The target is the thioredoxin domain of human thioredoxin domain-containing protein 11. The site spans an exposed loop, a neighbouring strand and a helix bearing aromatic and charged side chains.

Target sequence: IPAKPPVSFFSLRSPVLDLFQGQLDYAEYVRRDSEVVLLFFYAPWCGQSIAARAEIEQAASRLSDQVLFVAINCWWNQGKCRKQKHFFYFPVIYLYHRSFGPIEYKGPMSAVYIEKFVRRVMK

The starting design, a 73-residue minibinder that meets this site with two helices: MLSIEEHRARIRDLKRAKRRAERELERFIEQARANGREPSEEIVVQYEKLIARLERLIERHKRSIELLKAASQ

Predicted starting complex, target first:
């Protein structure tokens, strides 16, 4: 039995699917079969991940009927994400469109710019 | 474009993932109650969201199969 899992980073009412146990395999199953997916890889202690949280929730609220937002805790040592990904910084934002991806978002951490980026890729 | 058989393979994978997530949730609830506690709402809700998403994807593949069968008339 593993150690206690971490807690949710995103609001329970948010449209973001928060895989706070780092379950990368579940993320892959839902990503593979979803037309547009934004993956948000975070560490719960990371100030930049914390600052991005509200912006991601806002973008998800505007796009949730078209885009699946999946957040993945990639810091918890017992999670598959931590074991399989070796990110040097957080957060990392990937966008997948059908079979294309990942396309990394490196723009401002703002719901407006994230939404524009997503809509541009969907065109 | 996925073929009918490719859709069926995706459904098999998704059903397996869904069953595993359901067992994990069940086990989590059992363990919490065995320790005299109610399970954390946060964990339960996230498993329920995951399970619902997997089921929605399964149903989408089933619908795609129905459309492909109709188109092959």

Structures and outcomes alike come from computer prediction, and none has been measured. Every substitution is in the binder, while residues written like Tyr26 are the target's unless stated otherwise.

In the second helix, glutamate 42 rests against Ser8 and Leu12 of the target's loop. What comes of changing glutamate 42 to aspartate? Predicted affinity rises, and this becomes the working design. Aspartate hydrogen-bonds to both the backbone and side chain of Ser8 and touches Phe20, so the shorter side chain probably positions its carboxylate better.

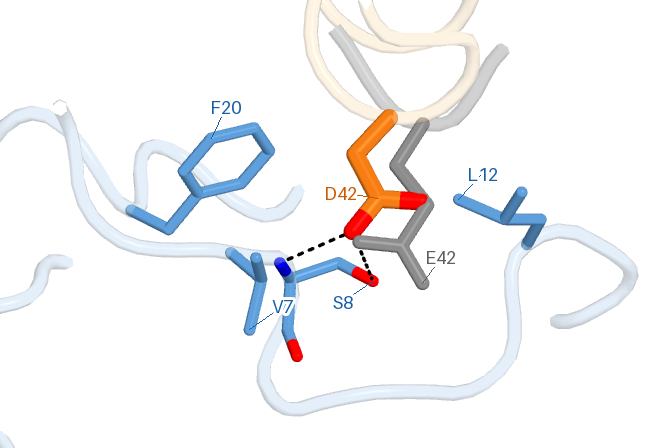
Glutamate 42 (gray) to aspartate (orange), with target residues Ser8, Leu12 and Phe20 in blue. Throughout, dashed lines are the polar contacts of just the one model drawn; the description keeps to bonds found in a majority of the models.

Lysine 49 hydrogen-bonds to the backbone of Leu12 and Ser14. What about lysine 49 to arginine? The prediction is level, and lysine stays. Arginine also bonds to the backbone of Pro15 and Val16, but lysine may already supply what this loop needs.

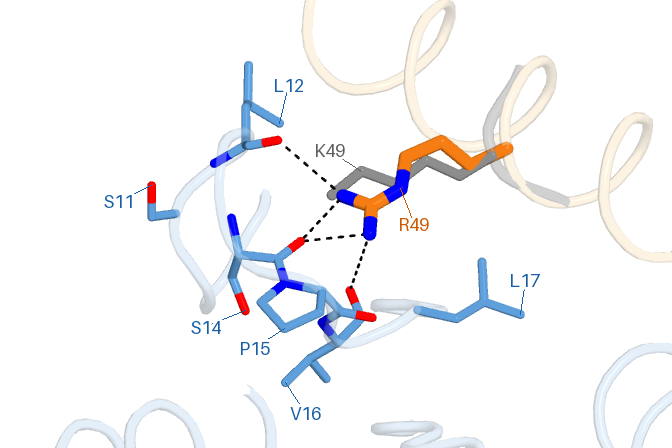
Lysine 49 to arginine, beside Leu12, Ser14, Pro15 and Val16.

Isoleucine 43 lies against Phe20. How does isoleucine 43 to threonine fare? It brings a slight predicted gain and joins the working design. Threonine only grazes Phe20 and Gln21, which hardly explains the gain, though the binder's Lys49 picks up a bond to the Val16 backbone.

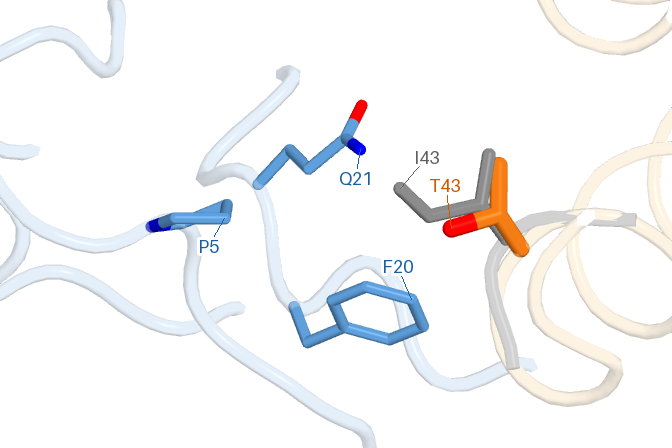
Isoleucine 43 to threonine, near Phe20 and Gln21.

In the first helix, leucine 14 just brushes Tyr29 and Asp33. Does leucine 14 to histidine matter? Predicted affinity holds steady, so leucine remains. Histidine hydrogen-bonds to Asp33, perhaps only repaying the cost of taking both groups out of water.

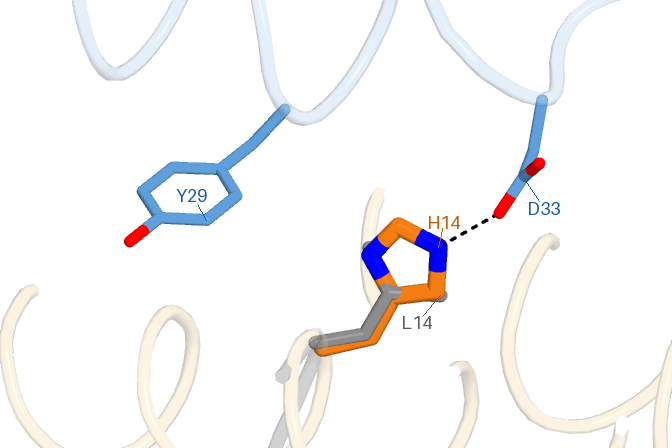
Leucine 14 to histidine, with Tyr29 and Asp33.

Arginine 53 leans on Val30 and Leu68. What follows from arginine 53 to histidine? The designs are about even, and arginine is kept. Histidine touches Leu17 and Leu68, apparently trading one nonpolar contact for a comparable one.

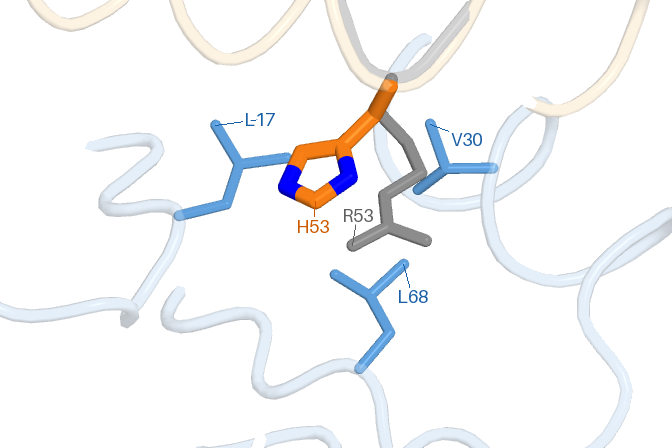
Arginine 53 to histidine, among Leu17, Val30 and Leu68.

Glutamate 24 lies against Tyr26 and hydrogen-bonds to it. What if we reverse the charge, glutamate 24 to arginine? The predicted loss is large, and glutamate stays. Arginine keeps both interactions and adds a salt bridge to Asp25, so its own contacts do not explain the loss. The binder's nearby Arg20 stops resting on Tyr26, suggesting that another positive charge unsettles this patch.

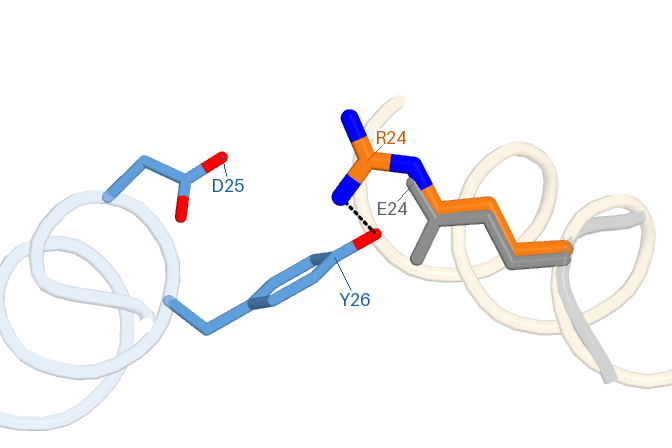
Glutamate 24 to arginine, beside Asp25 and Tyr26.

Leucine 57 contacts Val30 and Asp33. What does shortening leucine 57 to valine do? The prediction scarcely moves, and leucine remains. Valine reaches only Asp33. Elsewhere the binder's Arg60 gains a salt bridge to Glu35 while its Asp13 loses one to Arg32, shifts that may cancel.

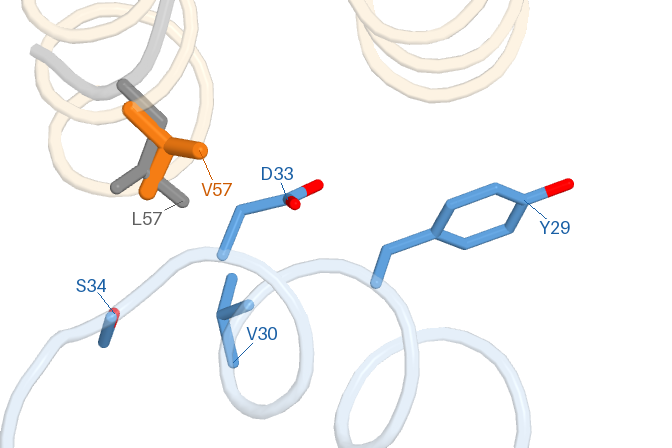
Leucine 57 to valine, near Val30 and Asp33.

Leucine 50 sits against Leu17 and Tyr26. How does the site take leucine 50 to tyrosine? Predicted affinity is about the same, and the working design stands. The ring adds Val30 and a bond to the Tyr26 backbone, but the binder's Ala21 and Glu24 lose packing with Tyr26, plausibly offsetting this.

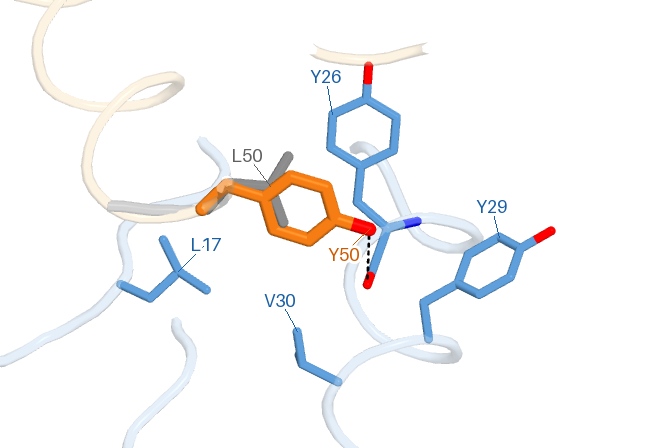
Leucine 50 to tyrosine, among Leu17, Tyr26 and Val30.

And leucine 50 to glutamate, in that same spot by Leu17 and Tyr26? This is expected to be a far weaker binder and is dropped. The binder can no longer be placed reliably on the target, probably because burying a charge among nonpolar side chains is costly.

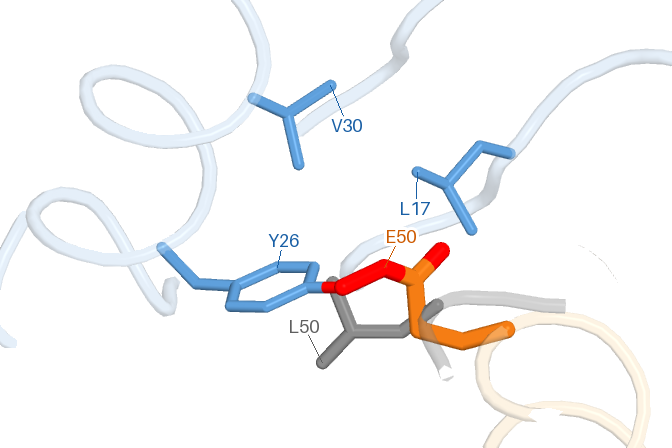
Leucine 50 to glutamate, with Leu17, Tyr26 and Val30.

Histidine 61 touches Asp33 and hydrogen-bonds to it. Where does histidine 61 to tyrosine lead? To a near tie in the prediction, so histidine stays. Tyrosine makes the same contacts, suggesting that either polar ring serves.

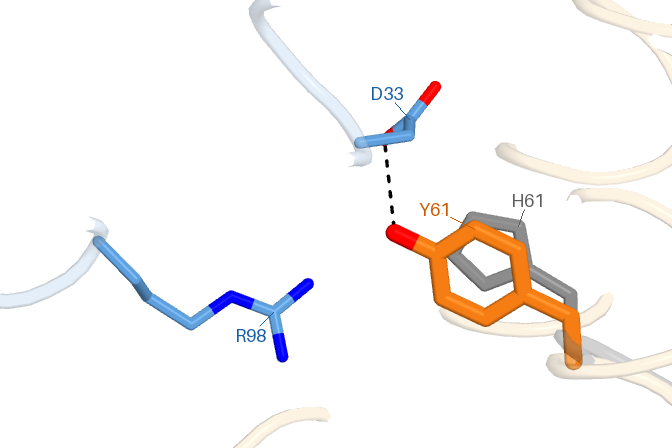
Histidine 61 to tyrosine, near Asp33 and Arg98.

Back beside Val30 and Asp33, what does enlarging leucine 57 to tyrosine do? Predicted affinity changes little, and leucine is retained. Tyrosine keeps both neighbours and bonds to Ser34, while the binder's Asp13 loses its salt bridge to Arg32. This position seems tolerant of size.

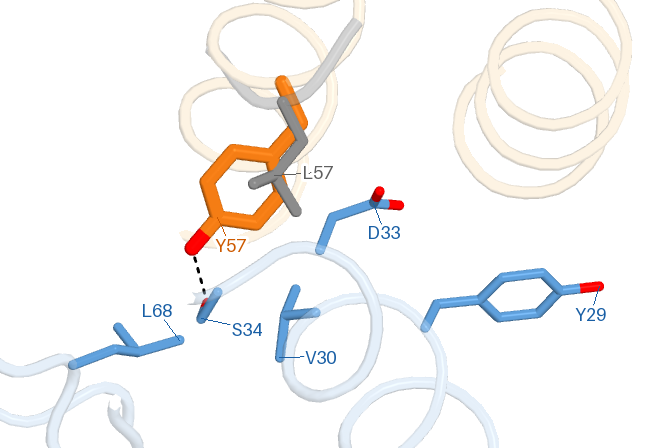
Leucine 57 to tyrosine, beside Val30, Asp33 and Ser34.

Lysine 49 now bonds to the backbone of Leu12, Ser14 and Val16. What happens with lysine 49 to isoleucine? Predicted affinity falls sharply, so lysine stays. Isoleucine merely skims Leu17, and the binder's Glu41 and Asp42 lose loop contacts too. Unlike lysine or arginine, its side chain cannot donate hydrogen bonds, which likely anchor the loop.

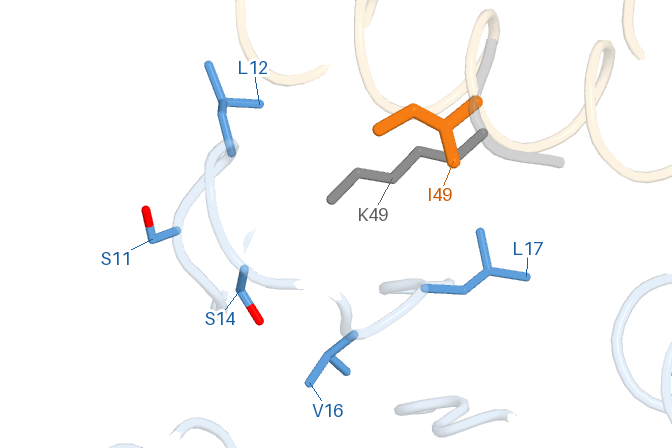
Lysine 49 to isoleucine, with Leu12, Ser14, Val16 and Leu17.

Aspartate 42 holds Ser8 by backbone and side chain and touches Phe20. What if we return aspartate 42 to glutamate? It is probably a poorer predicted binder, and aspartate is kept. Glutamate reaches Leu12 and still bonds to the Ser8 side chain but misses its backbone, supporting the idea that length matters.

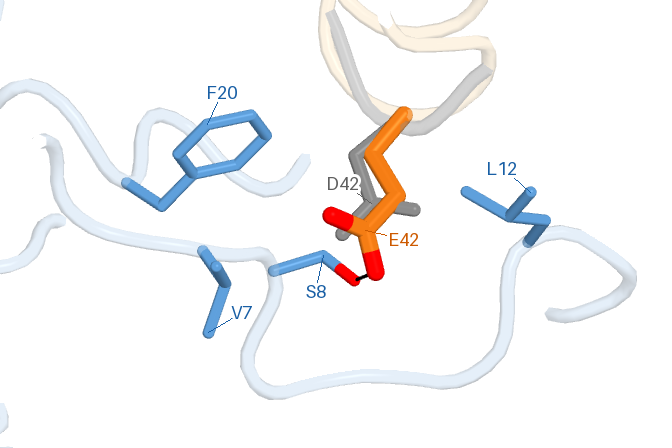
Aspartate 42 to glutamate, near Ser8, Leu12 and Phe20.

Glutamine 46 lies along Leu19 and Phe20, bonding to Gln23 and the Asp18 backbone. How does glutamine 46 to methionine compare? It comes out slightly ahead in the prediction and enters the working design. Methionine gives up those bonds and fits against Leu19, Phe20, Gln21 and Gln23. A flexible, greasy side chain may suit this partly nonpolar surface better.

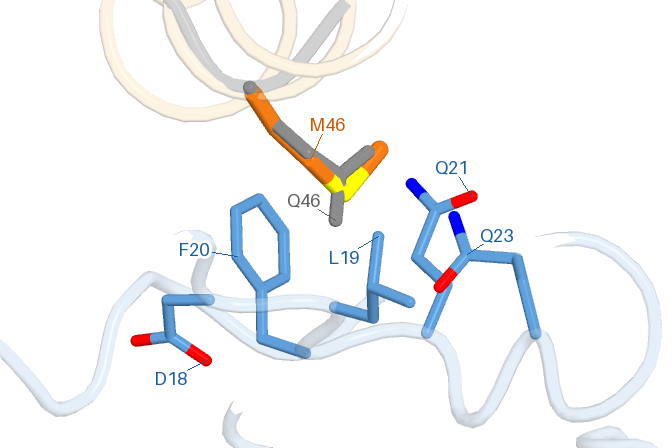
Glutamine 46 to methionine, along Asp18, Leu19, Phe20, Gln21 and Gln23.

With methionine in place, glutamate 24 still bonds to Tyr26. What does glutamate 24 to arginine give in this trial? A predicted loss, so it is set aside. Here arginine hardly reaches Tyr26. Since it falls behind with or without that contact, its charge is a likely cause.

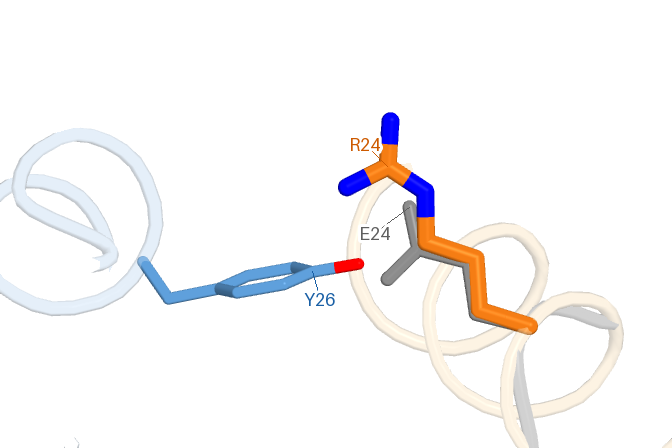
Glutamate 24 to arginine, beside Tyr26.

Alanine 17 sits against Tyr29. What is the effect of alanine 17 to isoleucine? The prediction is essentially unchanged, and alanine remains. Isoleucine touches Tyr26 as well, so there appears to be room for bulk but little reward.

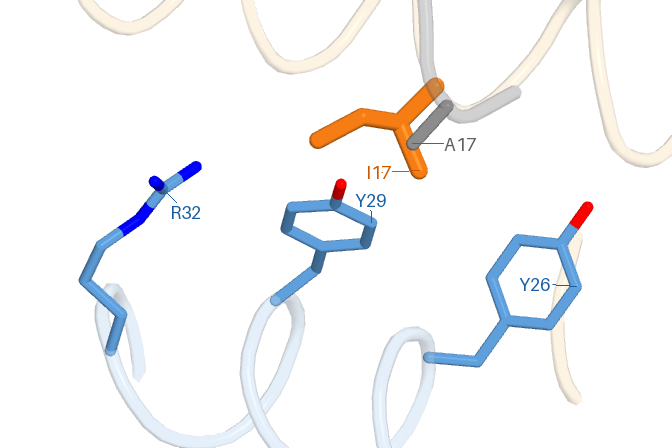
Alanine 17 to isoleucine, near Tyr26 and Tyr29.

What of a neutral partner for Tyr26, changing glutamate 24 to asparagine? It comes out behind in the prediction, and glutamate stays. Asparagine makes only glancing contact with Tyr26, and the binder's Arg20 loses its hold on that residue. Glutamate may offer both the reach to meet Tyr26 and the charge to steady Arg20.

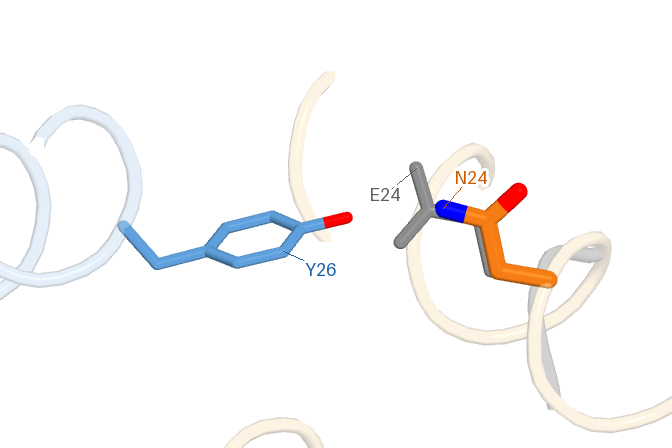
Glutamate 24 to asparagine, beside Tyr26.

The best design overall carries glutamate 42 to aspartate, isoleucine 43 to threonine and glutamine 46 to methionine. Its interface is confidently modelled, and it is expected to be a far stronger binder than the starting design.

Final sequence: MLSIEEHRARIRDLKRAKRRAERELERFIEQARANGREPSEDTVVMYEKLIARLERLIERHKRSIELLKAASQ

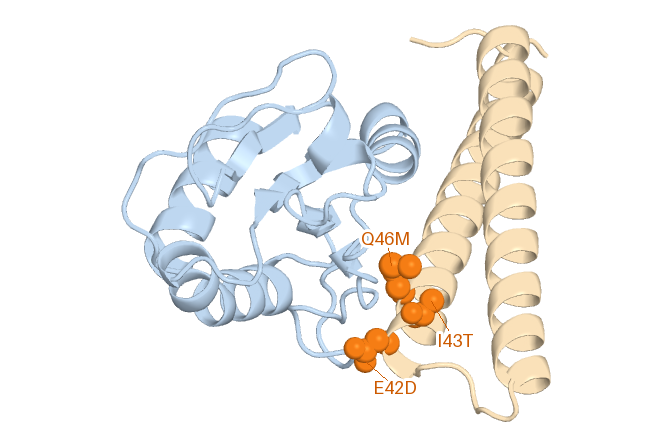
The final complex, with the target pale blue, the binder pale orange and the substituted side chains as orange spheres.

What, then, does this target want? The predictions favor a long, positive hydrogen-bond donor at binder position 49 for the loop backbone, leucine or tyrosine at 50 against Leu17 and Tyr26, and glutamate at 24 facing Tyr26. They reward a short acid at 42 beside Ser8 and, more modestly, threonine at 43 and methionine at 46 near Phe20. Positions 14, 17, 53, 57 and 61 tolerate the substitutions tried, and added contacts there bring no clear predicted gain. The choices to avoid are isoleucine at 49, a negative charge at 50, and arginine or asparagine at 24.